A nanobody against a snail profilin

The binder, a nanobody of 118 residues, covered a patch of strands and neighboring loops on profilin from Caenogastropoda, with a helix at one edge. Hydrophobic side chains lay there among basic and acidic ones. All structures and outcomes here were computed with a model, and none was measured.

Target sequence: MLELMTWSEIVDNLRTEGNLSMAAIFDLDGEKMAATQGITISKSEVQSLLNSLQIPCTNIYSLYIGGSTVKCMRLDDRTLIGRAPNEVFVAHRSNDVLICAYTPIGNDSSCLGSVKTFALKLNMQAIPGAVATPSLI

Starting binder: QVQLVESGGGLVQAGGSLRLSCAASRSTYPILLMGWYRQAPGKQRELVADIDIGGSTDYADSVKGRFTIARDNAKNTAYLQMNSLKPEDTAVYYCNAWLLADDGVSLWGQGTQVTVSS

Here is the predicted structure of the unmutated complex.
């Protein structure tokens, strides 16, 4: 019998291994695939995140994410870092999903590292059926 | 390799003033955002004030009207003028900077203690 990992189990592992406050995974249309407790990021906000990553920008800009204004810096075509008054926010697009994470201020580099490492794992496992594949029957 | 050096902390009586400085060592990259954060024992680090490269500022509600942030882009230095200090302002104050490098970088200073006595 194959053991299957749900998207909820995947996002819980990200939060725990990254020592994050909250984490979420969205598809590239902006629909939530899974999230830890407390995430309030809307579909339109995910679409704004994805759109901002496609536009080269060398300035600080603001997005409204999860009920807060977040100051953002685009790090590359897949990654941004954000700052709300009491939290660090990271968004990273893998091949297939957008990964969002929050951590306490001061954990900026470790949060960014954890999210990027996790995205690499997902991309390597993007080949088939790592998550729930009934085709095995 | 950019390092942040804070100075200007110390002990002051309530109602007094201090000026903190945060100087970035040699940088070939623009510093897009500089800010001050503080952490009291047993509490999480919180924003005090920040200022972007264009001079736009934000302040925590608890310090508005008492604290002023400024920056000198030529020296890559941010200043926090703290007036009308209260015992509740006692904390370690950390400087933070966002640099636009090949991989964008968030840097932290070592922190400087501010102690406000009654």
């Amino acid at each position: 019998m194959l053991e299957l990992m749900t998207w909820s189990e995947i996002v819980d592992n990200l939060r725990t291994e990254g020592n994050l406050s909250m984490a979420a995974i969205f598809d590239l249309d902006g629909e939530k695939m899974a999230a830890t407790q407390g995430i309030t990021i809307s579909k339109s906000e995910v679409q704004s995140l994805l759109n901002s990553l496609q536009i080269p920008c060398t300035n600080i800009y603001s997005l409204y994410i999860g009920g807060s204004t977040v100051k953002c810096m685009r790090l590359d075509d897949r990654t941004l870092i954000g700052r709300a008054p009491n939290e660090v926010f990271v968004a990273h697009r893998s091949n297939d999903v957008l990964i969002c994470a929050y951590t306490p201020i001061g954990n900026d580099s470790s949060c960014l590292g954890s999210v990027k490492t996790f995205a690499l794992k997902l991309n390597m496992q993007a080949i088939p059926g790592a998550v729930a594949t009934p085709s095995l029957i | 390799q950019v390092q942040l050096v804070e100075s200007g902390g110390g002990l002051v009586q309530a109602g007094g003033s201090l000026r903190l400085s945060c100087a970035a060592s040699r940088s070939t990259y623009p510093i897009l955002l500089m800010g001050w954060y503080r952490q009291a024992p047993g509490k999480q680090r919180e924003l005090v004030a920040d200022i972007d490269i264009g001079g736009s500022t934000d302040y925590a509600d608890s310090v508005k009207g008492r604290f002023t942030i400024a920056r000198d882009n030529a020296k890559n230095t941010a200043y926090l003028q703290m007036n009308s200090l209260k015992p509740e302002d006692t904390a370690v104050y950390y400087c933070n900077a966002w640099l636009l490098a090949d991989d964008g970088v968030s840097l932290w200073g070592q922190g400087t203690q501010v102690t406000v006595s009654s």

Numbering runs sequentially along each chain, without an antibody scheme. At the start, binder Trp98 in CDR3 lay across target Ile60, Lys71, Cys72, Met73, Ile81, Gly82 and Arg83. The binder's CDR1 leucines met target Ile60, its Asp50 and Asp58 paired with target Lys71, and its framework covered target Ile105. Each trial altered the best design so far, called the reference, and was compared with it.

The first trial, Leu100Gln in CDR3, was computed to be favorable. Leucine had rested against target Thr58, whereas glutamine lay along target Met73 and hydrogen-bonded to the backbone of Arg74. Its amide probably helped by satisfying a strand backbone group, which leucine's side chain cannot do. This design became the reference.

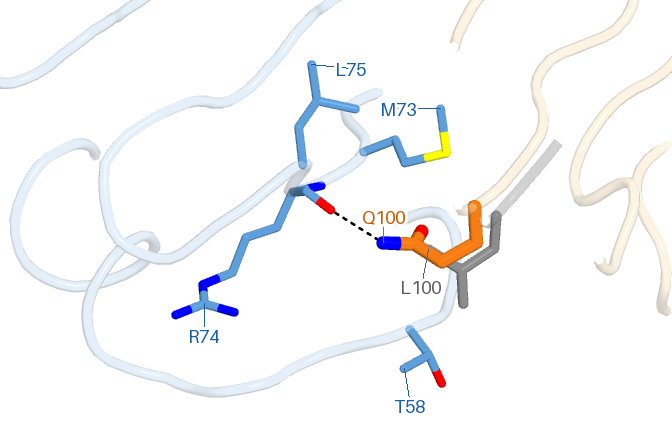
Leu100Gln near target Thr58, Met73, Arg74 and Leu75, with the old side chain gray, the new one orange and target residues blue. Dashes in these pictures mark polar contacts in a single prediction; a bond that most other predictions lack is treated as absent in the text.

The second trial combined Pro30Arg and Leu32Phe in CDR1 with Gln100Leu, and scored far below the reference. Arg30 only grazed target Thr58, and Phe32 kept target Ile60 and Met73 but lost Asn59. Leu100 traded the backbone hydrogen bond for contact with target Leu75, while binder Trp98 left target Ile60 and Lys71. Undoing the earlier gain probably contributed, but no single substitution could be blamed.

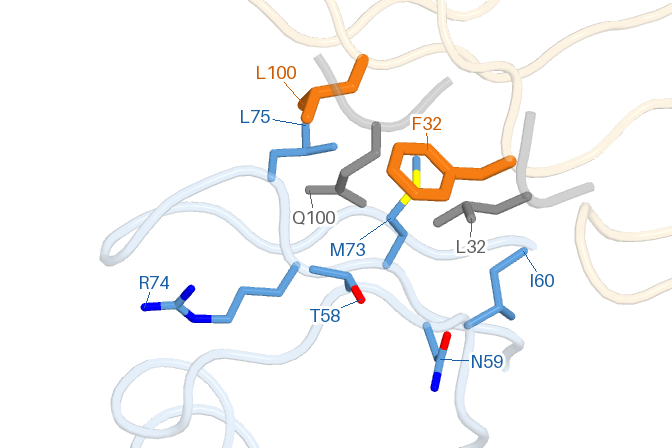
Leu32Phe and Gln100Leu with target Thr58, Asn59, Ile60, Met73, Arg74 and Leu75.

Ser106Lys, in CDR3, was predicted to be severely damaging. A salt bridge replaced serine's hydrogen bond to target Asp108, but binder Asp58 and Trp98 lost target Lys71, and binder Trp108 lost target Gly106. Accommodating the long lysine may have cost more than the charge pair returned.

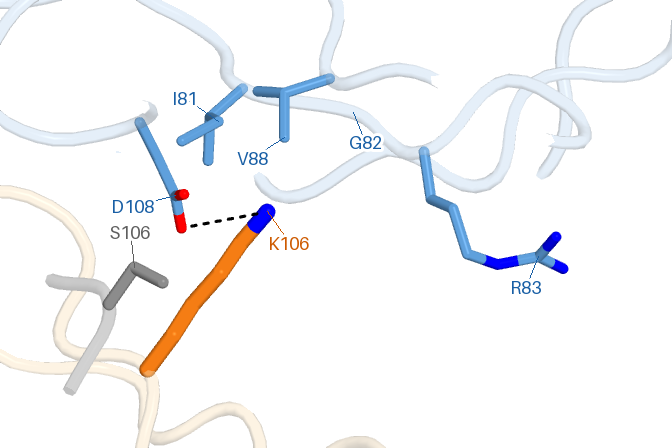
Ser106Lys with target Ile81, Arg83 and Asp108.

Leu33Phe, in CDR1, scored far below the reference. Leucine had touched target Ile60, and with phenylalanine the model could not place the binder reliably. The rigid ring may have been too bulky, though there were no dependable contacts to confirm this.

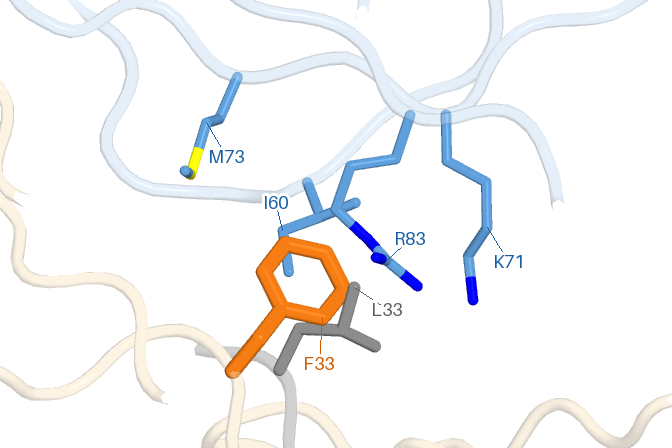
Leu33Phe with target Ile60, Lys71, Met73 and Arg83.

Next came Asn96Glu in CDR3, which was computed to be unfavorable. Asparagine's hydrogen bond to target Arg83 became a salt bridge, but the new carboxylate also sat near target Asp108, and binder Arg45 lost target Ile105. Repulsion between the acids plausibly offset the attraction.

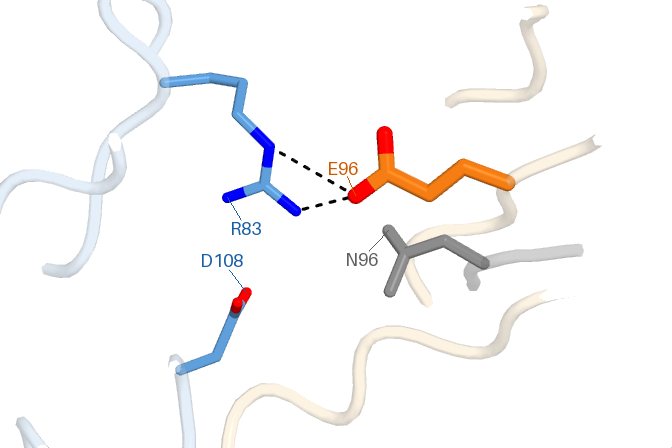
Asn96Glu with target Arg83 and Asp108.

Asn96His also scored below the reference. Histidine gave up the bond to target Arg83 and merely brushed Asp108. Both replacements suggested that a small, neutral amide suited this spot between opposite charges.

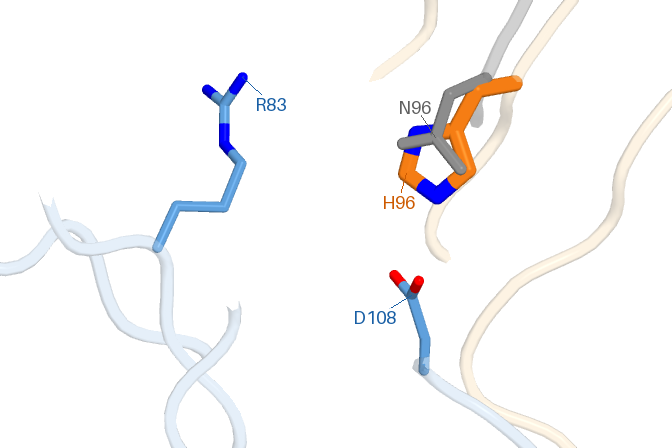
Asn96His with target Arg83 and Asp108.

The seventh trial made Leu99Ile, Asp102Asn and Val105Asp in CDR3, a set predicted to be tolerated, with no real change. Position 99 still skimmed target Met73, and position 102 stayed clear of the target. Asp105 exchanged valine's hydrophobic partners, target Met73, Leu75 and Ile81, for Ser109. The backbone of binder Leu47 gained a hydrogen bond to target Asn86, while binder Ser106 lost some contact with target Asp108. Gains and losses may have canceled, and the reference stayed.

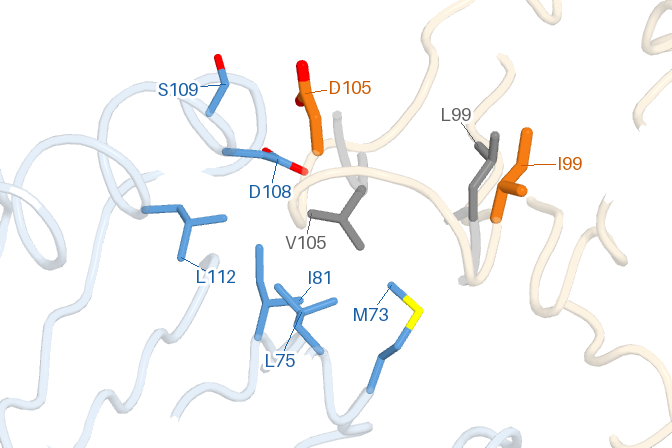
Val105Asp and Leu99Ile with target Met73, Leu75, Ile81 and Ser109.

Val105Leu alone scored level with the reference and was not kept. Leucine made no lasting contact where valine had met target Met73, Leu75 and Ile81, so those contacts apparently mattered little.

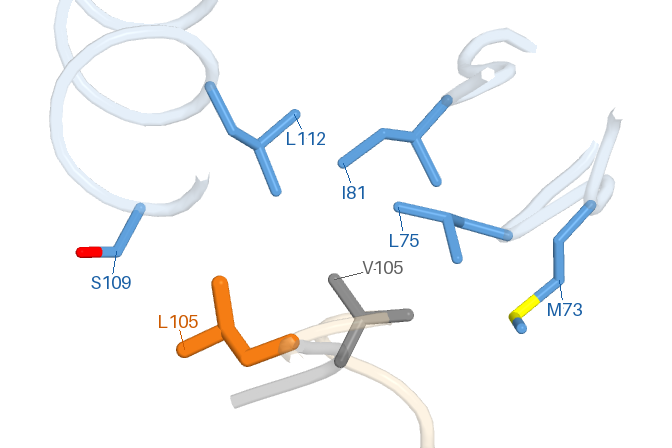
Val105Leu with target Met73, Leu75 and Ile81.

The ninth trial joined Ala101Gly, Val105Leu and Ser106Val in CDR3, and was predicted to be strongly advantageous. Position 101 remained out of contact, and Leu105 lightly touched target Met73 and Leu75. Val106 gave up serine's hydrogen bond but lay against both target Ile81 and Asp108. Binder Gly104 gained a backbone-to-backbone hydrogen bond with target Leu75, binder Leu33 reached target Lys71, and binder Arg45 reached target Gly106. A more flexible loop and a hydrophobic partner for Ile81 could both have helped. Val105Leu alone had been neutral, but the other two were never separated. All three entered the reference.

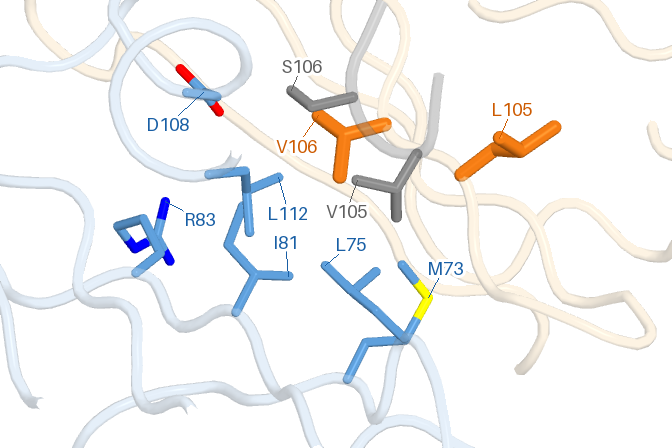
Ser106Val and Val105Leu with target Met73, Leu75, Ile81 and Asp108.

Pro30Arg, now by itself, scored above the reference and was carried forward. Proline had made no stable contact, whereas arginine hydrogen-bonded to target Asn59 and the backbone of Thr58. Binder Asp103 also met target Asp76, although binder Val106 left target Asp108. Arginine's long reach and hydrogen-bond donors seemed to suit this polar loop, a possible benefit unseen among the second trial's substitutions.

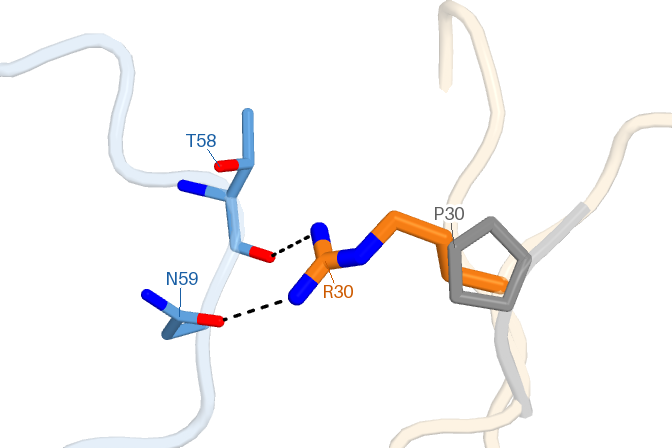
Pro30Arg with target Thr58 and Asn59.

Thr57Ala in CDR2, with Trp98Phe and Gly101Ser in CDR3, was computed to be unfavorable. Position 57 touched nothing before or after. Phe98 retained only target Met73 and Ile81 from tryptophan's broad footprint, and Ser101 formed a backbone hydrogen bond with target Leu75. The binder shifted, and its Arg30 lost its hydrogen bonds. The smaller ring was a plausible cause, but was not tested alone.

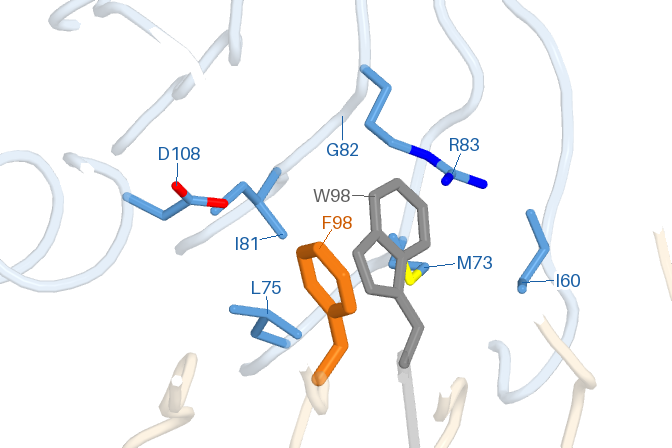
Trp98Phe with target Ile60, Met73, Ile81 and Arg83.

The twelfth trial, Trp98Asn with Gln100Leu and Asp103Leu, scored far below the reference. These CDR3 positions had contacted the central patch, Thr58 and Asp76 of the target, respectively, and now no reliable binding arrangement emerged. Removing the aromatic ring may have been costly, though its share remained unknown.

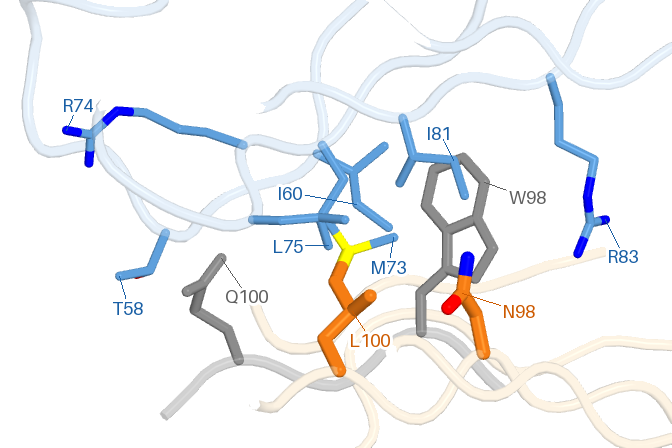
Trp98Asn and Gln100Leu with target Thr58, Ile60, Met73, Ile81 and Arg83.

Trp98Tyr was predicted to be tolerated, scoring about the same as the reference. Tyrosine covered less, keeping target Met73, Ile81 and Arg83, but its side chain could also hydrogen-bond, and it reached target Asp108. The binder shifted, its Arg30 lost its hydrogen bonds, and its Asp58 paired with target Lys71. The new polar contacts may have compensated for the losses. Tryptophan stayed in the reference.

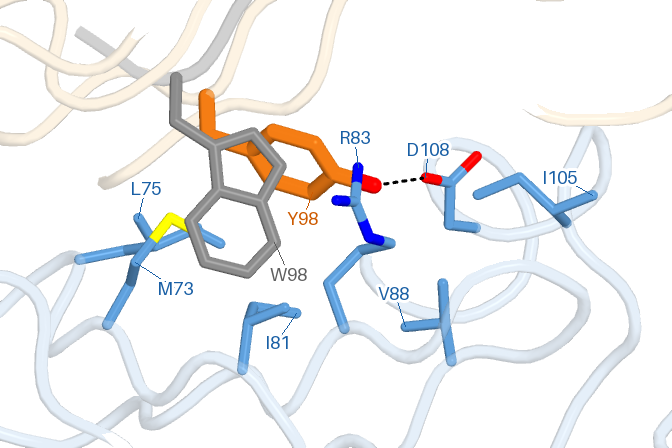
Trp98Tyr with target Met73, Ile81, Arg83 and Asp108.

Gly104Ile, in CDR3, was computed to be highly unfavorable. Isoleucine lay against target Met73 and Leu75, but glycine's backbone hydrogen bond to Leu75 disappeared. Binder Leu32 lost target Asn59, binder Leu47 lost target Arg83, and binder Asp58 switched from that arginine to Lys71. A branched side chain probably prevented the close backbone approach that glycine allowed.

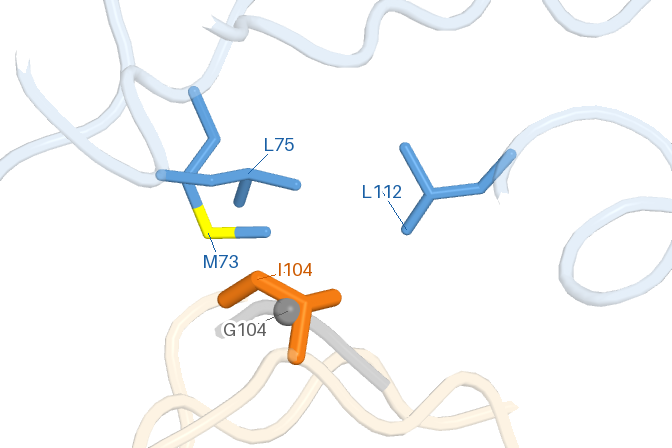
Gly104Ile with target Met73, Leu75 and Leu112, the old binder laid onto the new pose.

Asp52His, in CDR2, scored on a par with the reference and was not retained. Aspartate had scarcely reached target Ile60, whereas histidine rested against it and hydrogen-bonded to target Asn59. Binder Arg30 and Leu33 lost those same partners, Asn59 and Ile60 respectively, so the contacts seemed simply to change hands.

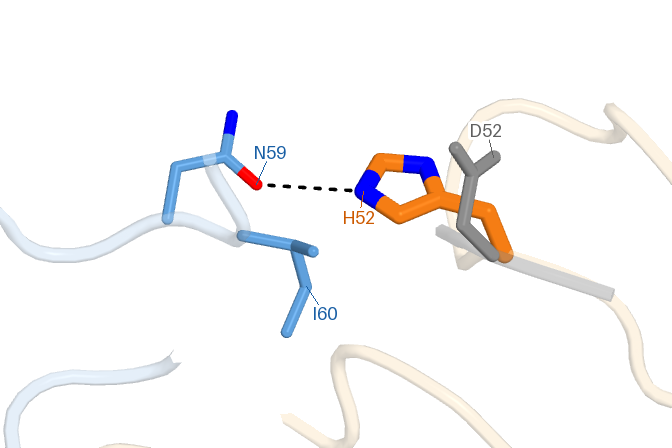
Asp52His with target Asn59 and Ile60.

Asp52Trp was predicted to be damaging. The large ring spread over target Ile60, Lys71, Met73 and Arg83, and the binder moved. Its Asn96 and Trp98 gained hydrogen bonds to target Asp108, but its Arg30 and Leu32 lost their hold on target Asn59, and Arg30 its bond to Thr58. The added bulk apparently displaced a better arrangement.

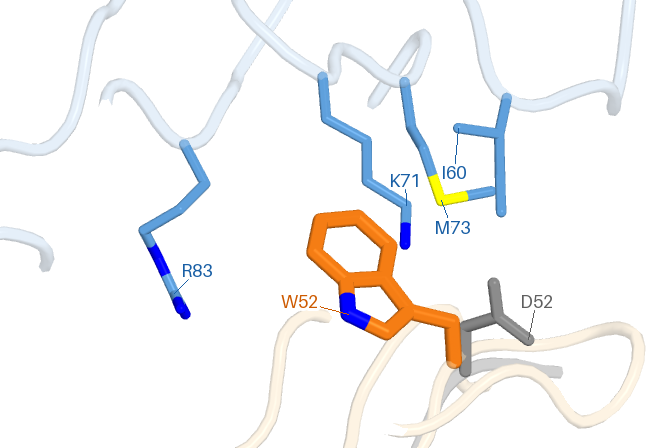
Asp52Trp with target Ile60, Lys71, Met73 and Arg83, the old binder laid onto the new pose.

The best design was therefore that of the tenth trial, carrying Pro30Arg, Leu100Gln, Ala101Gly, Val105Leu and Ser106Val. It scored far above the start, with a confidently predicted interface.

Final binder: QVQLVESGGGLVQAGGSLRLSCAASRSTYRILLMGWYRQAPGKQRELVADIDIGGSTDYADSVKGRFTIARDNAKNTAYLQMNSLKPEDTAVYYCNAWLQGDDGLVLWGQGTQVTVSS

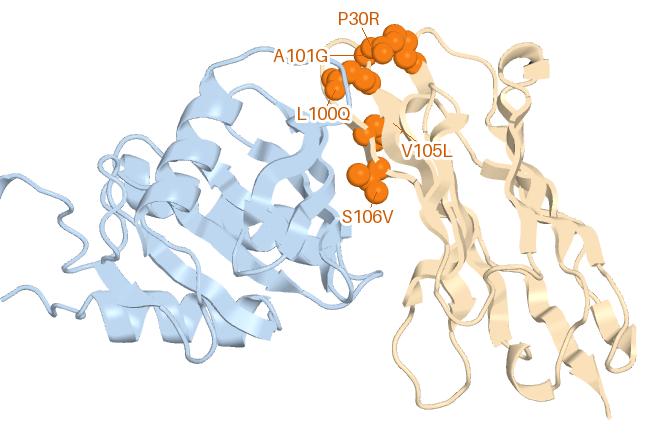
The whole final complex, with the target pale blue, the binder pale orange and side chains that differ from the start as orange spheres.

The predictions favored a large aromatic side chain at binder position 98, tryptophan or tyrosine, over target Met73, Ile81 and Arg83. Around it, the best design placed binder Leu32 and Leu33 against target Ile60, Asp50 and Asp58 against the target's basic Lys71 and Arg83 patch, and framework Tyr37, Arg45 and Trp108 over target Ile105. At the edges, the predictions favored binder Arg30 for hydrogen bonds to target Thr58 and Asn59, and Gly104 for backbone pairing with target Leu75. They also preferred binder Gln100 and Asn96, although the hydrogen bonds these made earlier were absent from the final model. Binder Val106 beside target Ile81 belonged to the most favorable set of substitutions, while position 105 was permissive.

The predictions argued against phenylalanine at binder position 33, tryptophan at 52, glutamate or histidine at 96, isoleucine at 104 and lysine at 106. On this surface, a new salt bridge or hydrophobic contact was not expected to help when it came at the cost of contacts already in place.